Interviewer: The target is the secreted chorismate mutase of Yersinia pestis: QQCGQTAPLINERLSYMKDVAGYKAENHLPIEDRIQEEKVINSAMAQAESLGLNGESIKPLMVAQINAAKAIQYRYRADWLSQPEPGWQPKPLDDVRANIGELSTKILEQIAEELKTCKPAEMGDKAHFINTIRQHNLTSADVEAIFSTFNQVKLK

The starting design is a 63-residue minibinder: MDVEELDEKMEFQVMRSLRQRGIRATRATLQELIREARDPRLRAVLEAMLEAFDSGGPFYSAF

Structure prediction before any mutation:
Amino acid sequence: QQCGQTAPLINERLSYMKDVAGYKAENHLPIEDRIQEEKVINSAMAQAESLGLNGESIKPLMVAQINAAKAIQYRYRADWLSQPEPGWQPKPLDDVRANIGELSTKILEQIAEELKTCKPAEMGDKAHFINTIRQHNLTSADVEAIFSTFNQVKLK
Amino acid sequence: MDVEELDEKMEFQVMRSLRQRGIRATRATLQELIREARDPRLRAVLEAMLEAFDSGGPFYSAF
């Protein structure tokens, strides 16, 4: 119900990407899966429509979030080649997936609520996104893409 | 609306309902809900959600 809460939710979802990278590394799974990425995008567009958002307007934001998530994962995989973390293990996969699922729905709901009830200034500017969305192996350029596409989301 | 889009819309609504009731959609919880469901349509949606959970489908996607 509060304004300016989309960026924190996106940050929380991205915080699980290290665990995801660890799972994929342990199981020799690829980070990129274009077919699955398209399914994620289409599902998010349909979910957005059910919330009163213009589904086409959500797509660039979903692409930016997917790209940010993959970037974090690739950068951890690269780091681990020369700087392994033998004492670290990912959170249990069932918990990670449950949290990611919950946050995915919360993010779309928050965007729809903010567009209906908040002034644009209350939804956060670029500085708010850059200062709030902070993860190791995530760059300000990644976050700028998320912010610029977040600004494109519209109500039906 | 094709069947795949309809199924994902129903899964989204179930996920939101569970969250609003304070219920986490973990594997164990989905399994319990499937066992308790009396409505075959709801059971089918829950089974699809469990399959998505296990495969890392759209809601649980690691992106």

Where do they meet?

Designer: On a mostly helical target surface, which includes nonpolar V20 and L51, polar S43 and T105, and charged R97, E102 and E109. Every structure and outcome here reflects a computational model's prediction, not a laboratory measurement.

Interviewer: What do R16H and A62V do together?

Designer: Binder R16 forms a salt bridge with target E109, while A62 touches target V20 and Q73. Predicted binding is weaker, with no reliable placement of the binder. Shorter, mostly neutral histidine may lose the bridge, but either mutation could be responsible.

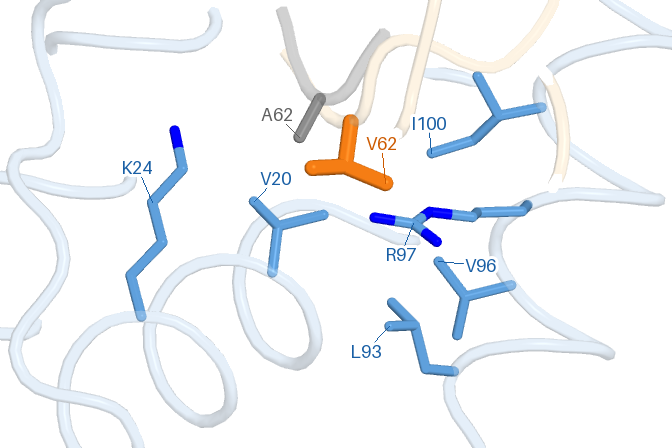
A62V near target V20, L93 and R97, with the old side chain gray, the new one orange and target residues blue. Each close-up shows one of several predicted models, with close polar atoms joined by dashes; a bond that most other predictions lack is treated as absent in the text.

Interviewer: And Y60D with S61W?

Designer: In the binder's tail, Y60 rests against target R97 and G101, and S61 makes a backbone hydrogen bond to target R13. This design is less likely to bind, by the model, and its position is uncertain. Lost aromatic packing or tryptophan's bulk could explain that.

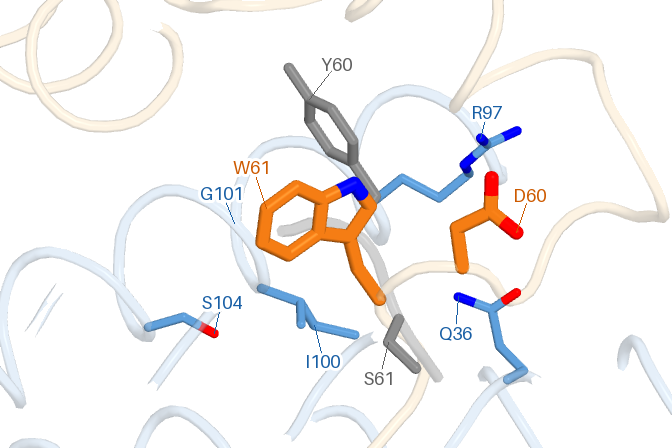
Y60D and S61W near target Q36, R97 and G101, with the old binder overlaid on the new pose.

Interviewer: What about R19E?

Designer: From the first helix, R19 touches target E102 and K106, hydrogen-bonds to T105 and pairs with E109. Predicted binding is far weaker, and no dependable pose emerges. The target's glutamates probably repel the reversed charge.

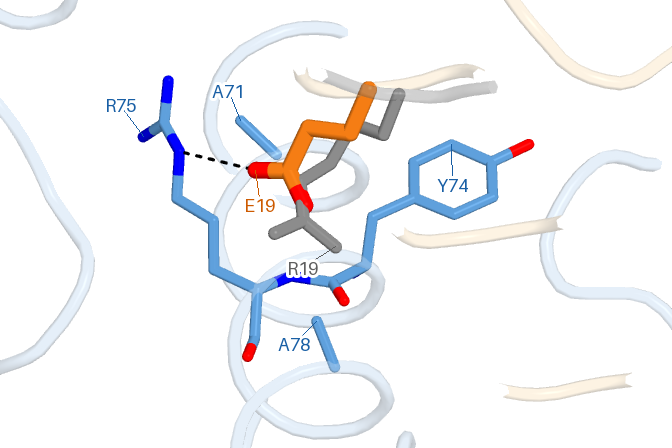
R19E with target A71, Y74, R75 and A78, the old binder overlaid on the new pose.

Interviewer: How does E8Y fare?

Designer: E8, on the same helix, touches target S43. With tyrosine, the model finds binding more likely. The ring lies against target N42, S43 and A46, plausibly covering that helix better. This becomes the best design so far.

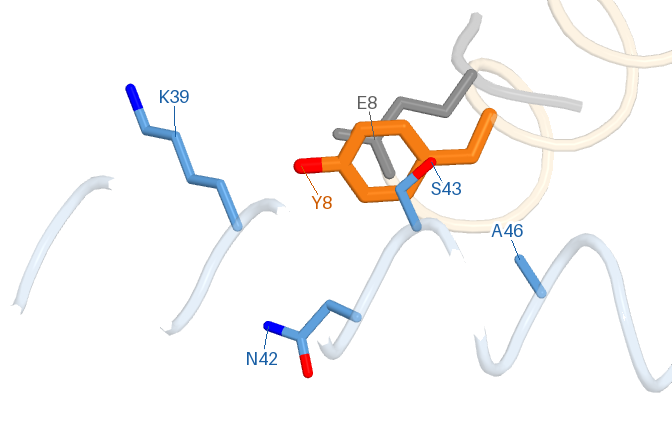
E8Y beside target N42, S43 and A46.

Interviewer: On that background, what does Y60S do?

Designer: It removes the ring that lies against target R97 and G101, and predicted binding weakens. S60 makes a backbone hydrogen bond to target S43, while binder R27 loses its salt bridge to target D94. Serine seems too small to replace the packing.

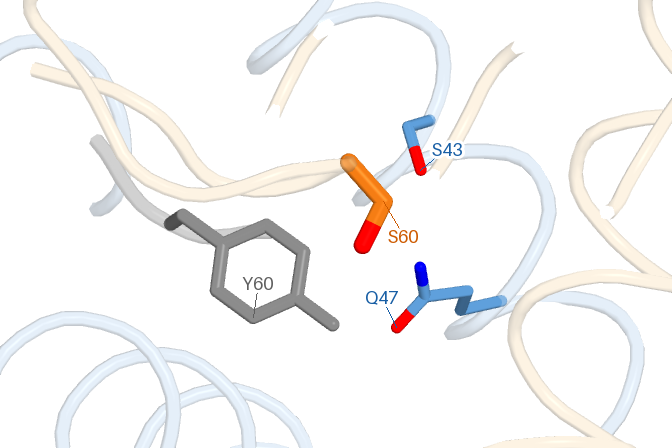
Y60S near target S43 and Q47, with the old binder overlaid on the new pose.

Interviewer: Suppose Y8G, S17R and A48E come together?

Designer: Only Y8 has steady contacts, with target N42, S43 and A46. The design is far less likely to bind, by the model, which cannot place it reliably. Losing the ring may contribute, but the mutations aren't separated here.

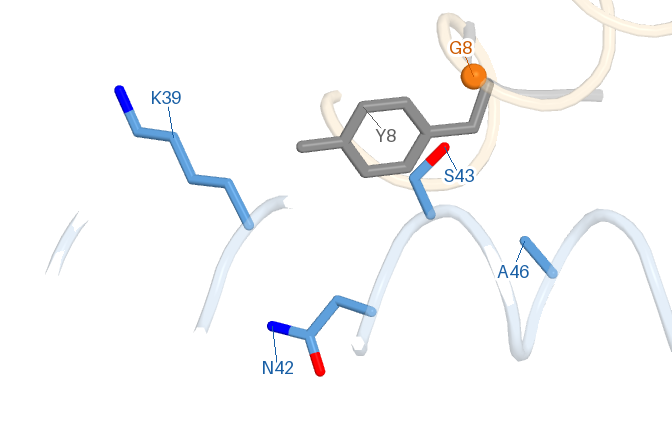
Y8G beside target N42, S43 and A46.

Interviewer: And Y8A with R24K and A44R?

Designer: Y8 covers that same patch, loop residue R24 hydrogen-bonds to target N99, and A44 has no regular partner. Predicted binding is about unchanged, so none is kept. A8 touches only target S43, while binder K24 retains the N99 bond, touches A98 and pairs with E102. A gain there might offset the lost ring.

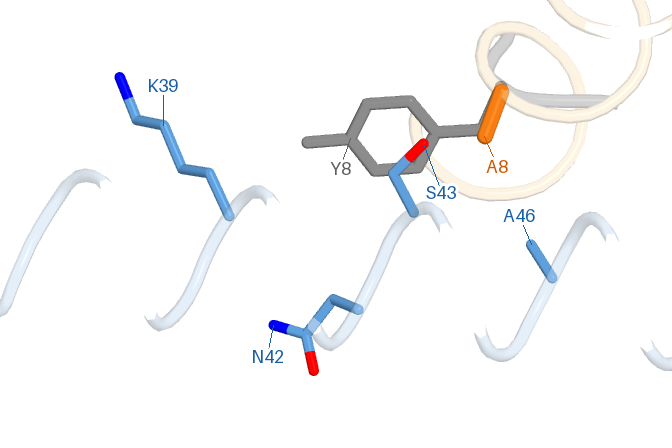
Y8A beside target N42, S43 and A46.

Interviewer: What happens with G57T?

Designer: G57, in the tail, just grazes target Q36. Predicted binding is weaker. Threonine does pack against Q36, but the bridge from binder R27 to target D94 disappears. The loop may need glycine's flexibility.

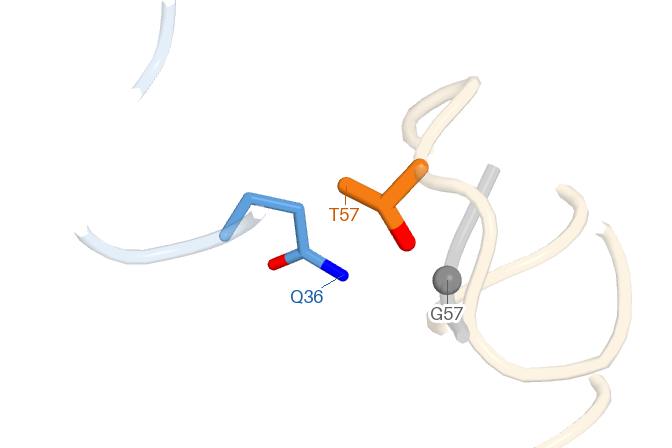
G57T beside target Q36.

Interviewer: How about R19H, S55Q and P58N?

Designer: R19 bonds to target T105 and E109, S55 brushes target R97, and P58 touches target K39. The model rates binding far less likely and settles on no clear pose. Losing arginine is a plausible cause, given R19E, though losing proline's rigidity could also matter.

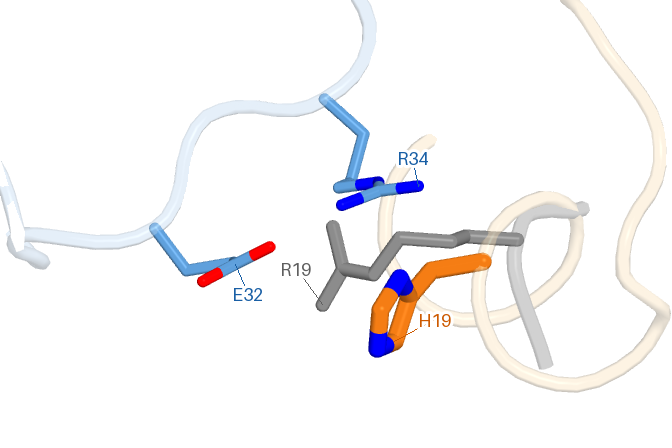
R19H with target E32 and R34, the old binder overlaid on the new pose.

Interviewer: What does F53W change?

Designer: F53, in the third helix, lies against target D94, R97 and A98. Predicted binding stays about level. Tryptophan keeps those contacts and the backbone hydrogen bond to R97, though the binder shifts. The larger ring apparently adds little, and F53 stays.

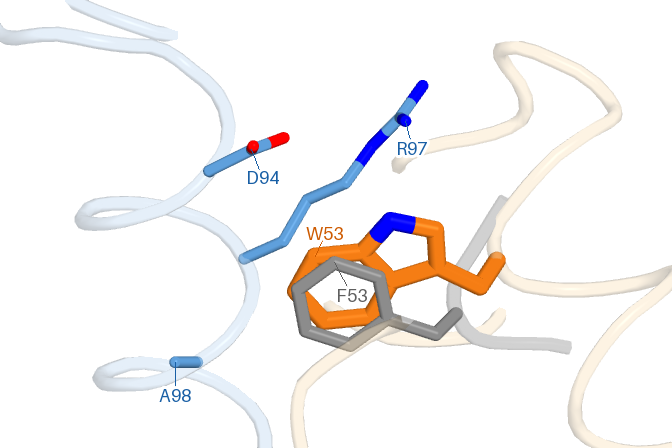
F53W beside target D94, R97 and A98.

Interviewer: And K9L, F53Y and A62P together?

Designer: K9 touches target A46, F53 has the contacts just described, and A62 meets target V20 and R13. The design is about as likely to bind, by the model, and isn't kept. In a shifted pose, L9 still touches A46, Y53 hydrogen-bonds to target D94, and P62 meets target Q36 and V40. Gains and losses may cancel.

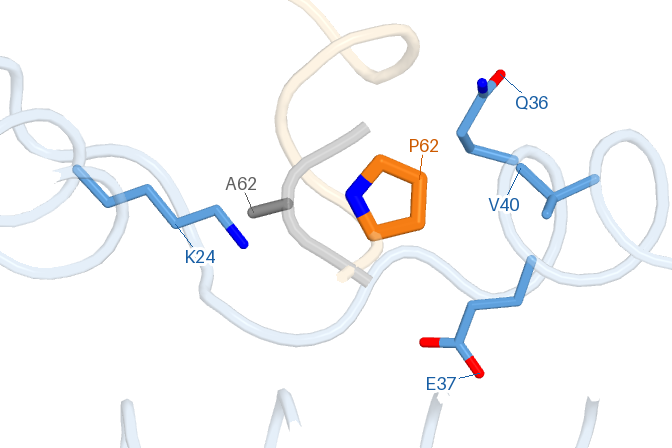
A62P near target Q36 and V40, with the old binder overlaid on the new pose.

Interviewer: What about Y8G alone?

Designer: Without the ring against target N42, S43 and A46, predicted binding is weaker. Glycine makes no lasting contact and may loosen the helix. The drop is larger with S17R and A48E, suggesting that one or both add harm.

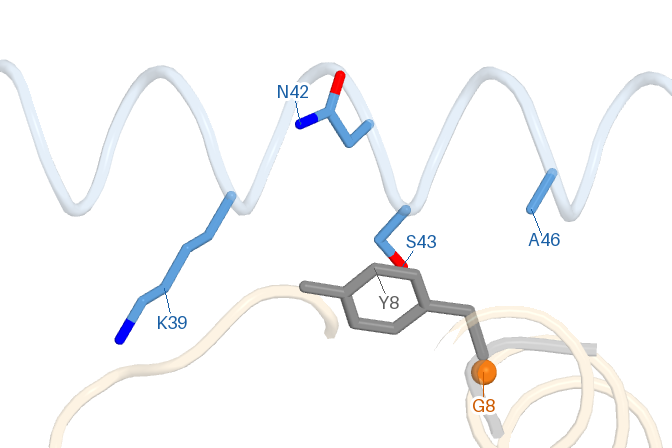
Y8G near target K39, N42, S43 and A46.

Interviewer: What comes of S55T with A62L?

Designer: S55 skims target R97, and A62 touches target V20, with a backbone bond to R13. Predicted binding is stronger, making this the best design so far. L62 reaches target V20, Y23, L93 and R97, with backbone bonds to target K24 and Q73, while T55 makes little contact. Leucine filling a largely nonpolar pocket is the likelier explanation, though it isn't isolated.

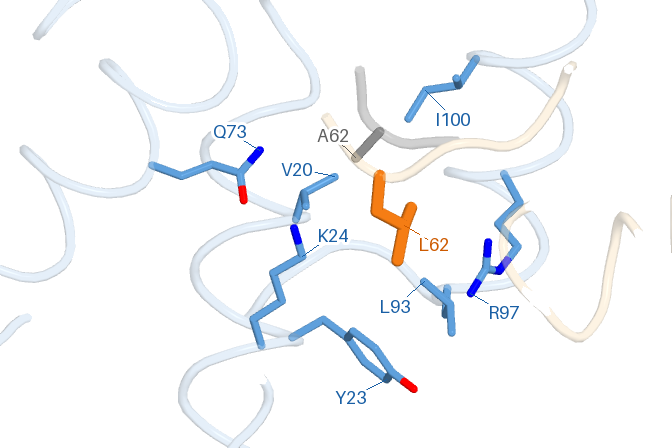
A62L among target V20, Y23, L93 and R97.

Interviewer: From there, M15V?

Designer: M15, on the first helix, rests on target G101 and T105. The model sees little change in the likelihood of binding. Valine hardly reaches T105, so that packing seems dispensable, but M15 stays.

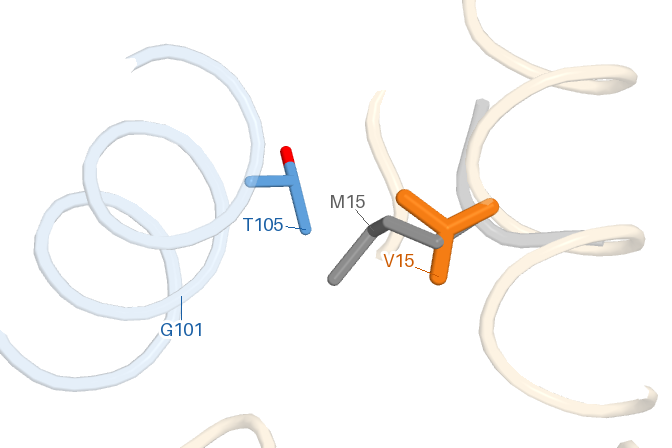
M15V beside target G101 and T105.

Interviewer: And A25P?

Designer: A25 sits in a loop without a steady target partner. Predicted binding is much the same, so alanine remains. Proline adds packing against target A98 and E102, apparently too little to matter alone.

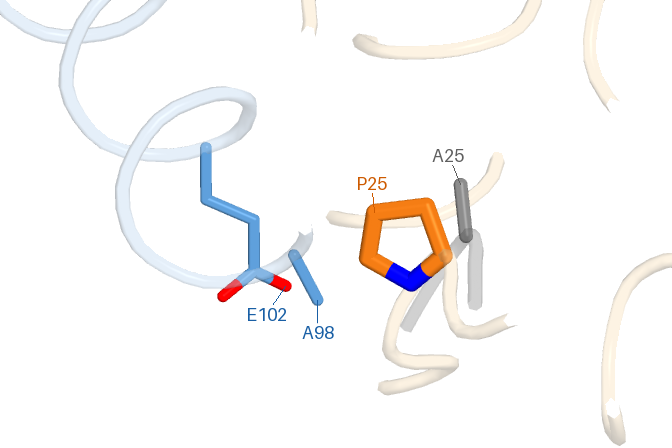
A25P beside target A98 and E102.

Interviewer: What if R24K, A25P and Y60F are combined?

Designer: R24 bonds to target N99, A25 lacks a partner, and Y60 lies against target R97 and G101. This design is more likely to bind, by the model, and all three carry forward. Binder K24 keeps N99 and adds a salt bridge to target E102, P25 meets A98 and E102, and F60 holds R97. Proline may position lysine, but no single mutation can take the credit.

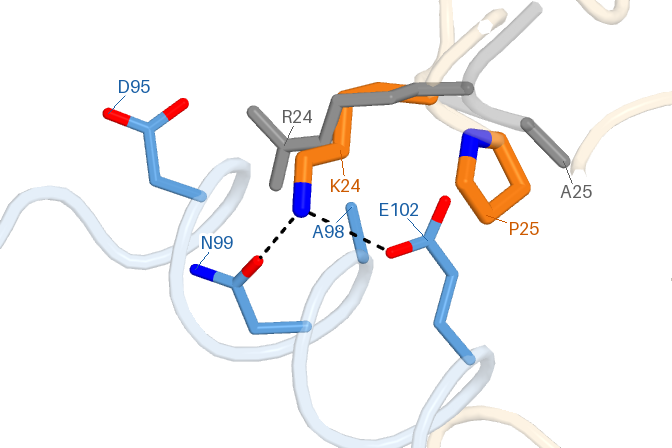
R24K and A25P near target A98, N99 and E102.

Interviewer: What does D54E do?

Designer: D54, in the third helix, only brushes target R97. Predicted binding holds steady, and D54 stays. Glutamate also just grazes R97, so its extra length seems to offer nothing.

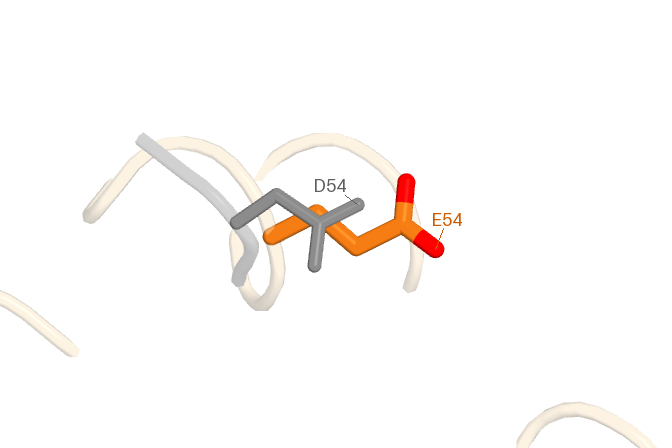
D54E, with no target residue close enough to draw.

Interviewer: And D2T, Y8F and P25A?

Designer: D2 has no stable contact, Y8 covers target N42, S43 and A46, and P25 touches target A98 and E102. Predicted binding is weaker than for the best design so far. T2 remains unengaged, F8 loses A46, and A25 scarcely reaches A98. Either loss of packing could be responsible.

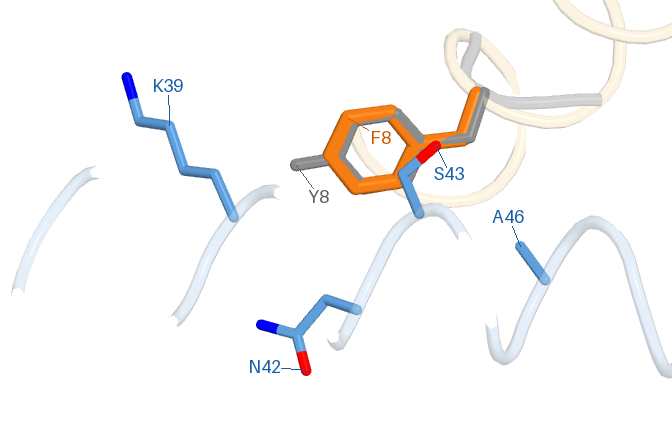
Y8F beside target N42, S43 and A46.

Interviewer: Which design is best overall?

Designer: The one carrying E8Y, R24K, A25P, S55T, Y60F and A62L. Its predicted binding is far stronger than the starting design's, with moderate confidence in the interface. Its sequence is: MDVEELDYKMEFQVMRSLRQRGIKPTRATLQELIREARDPRLRAVLEAMLEAFDTGGPFFSLF

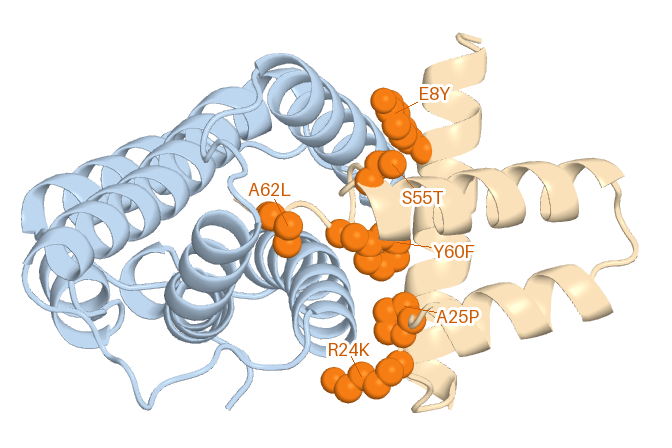
The final complex, with the target pale blue, the binder pale orange and side chains that differ from the start as orange spheres.

Interviewer: So what does this target want from a binder?

Designer: The predictions favor a first helix with tyrosine at 8 against target N42, S43 and A46, and arginines at 16 and 19 facing target E109, with clearer evidence for 19. They favor lysine and proline at 24 and 25 near target E102, in combination with phenylalanine at 60 against target R97. Leucine at 62 appears to suit the pocket by target V20, Y23 and L93, whereas designs with valine or proline there bring no gain. Position 53 tolerates different aromatic rings. Binder F12, F59 and F63 also supply packing, though they are never varied.

The changes to avoid, by the model, are an acid at 19, glycine at 8, threonine in place of G57, and a small polar side chain at 60.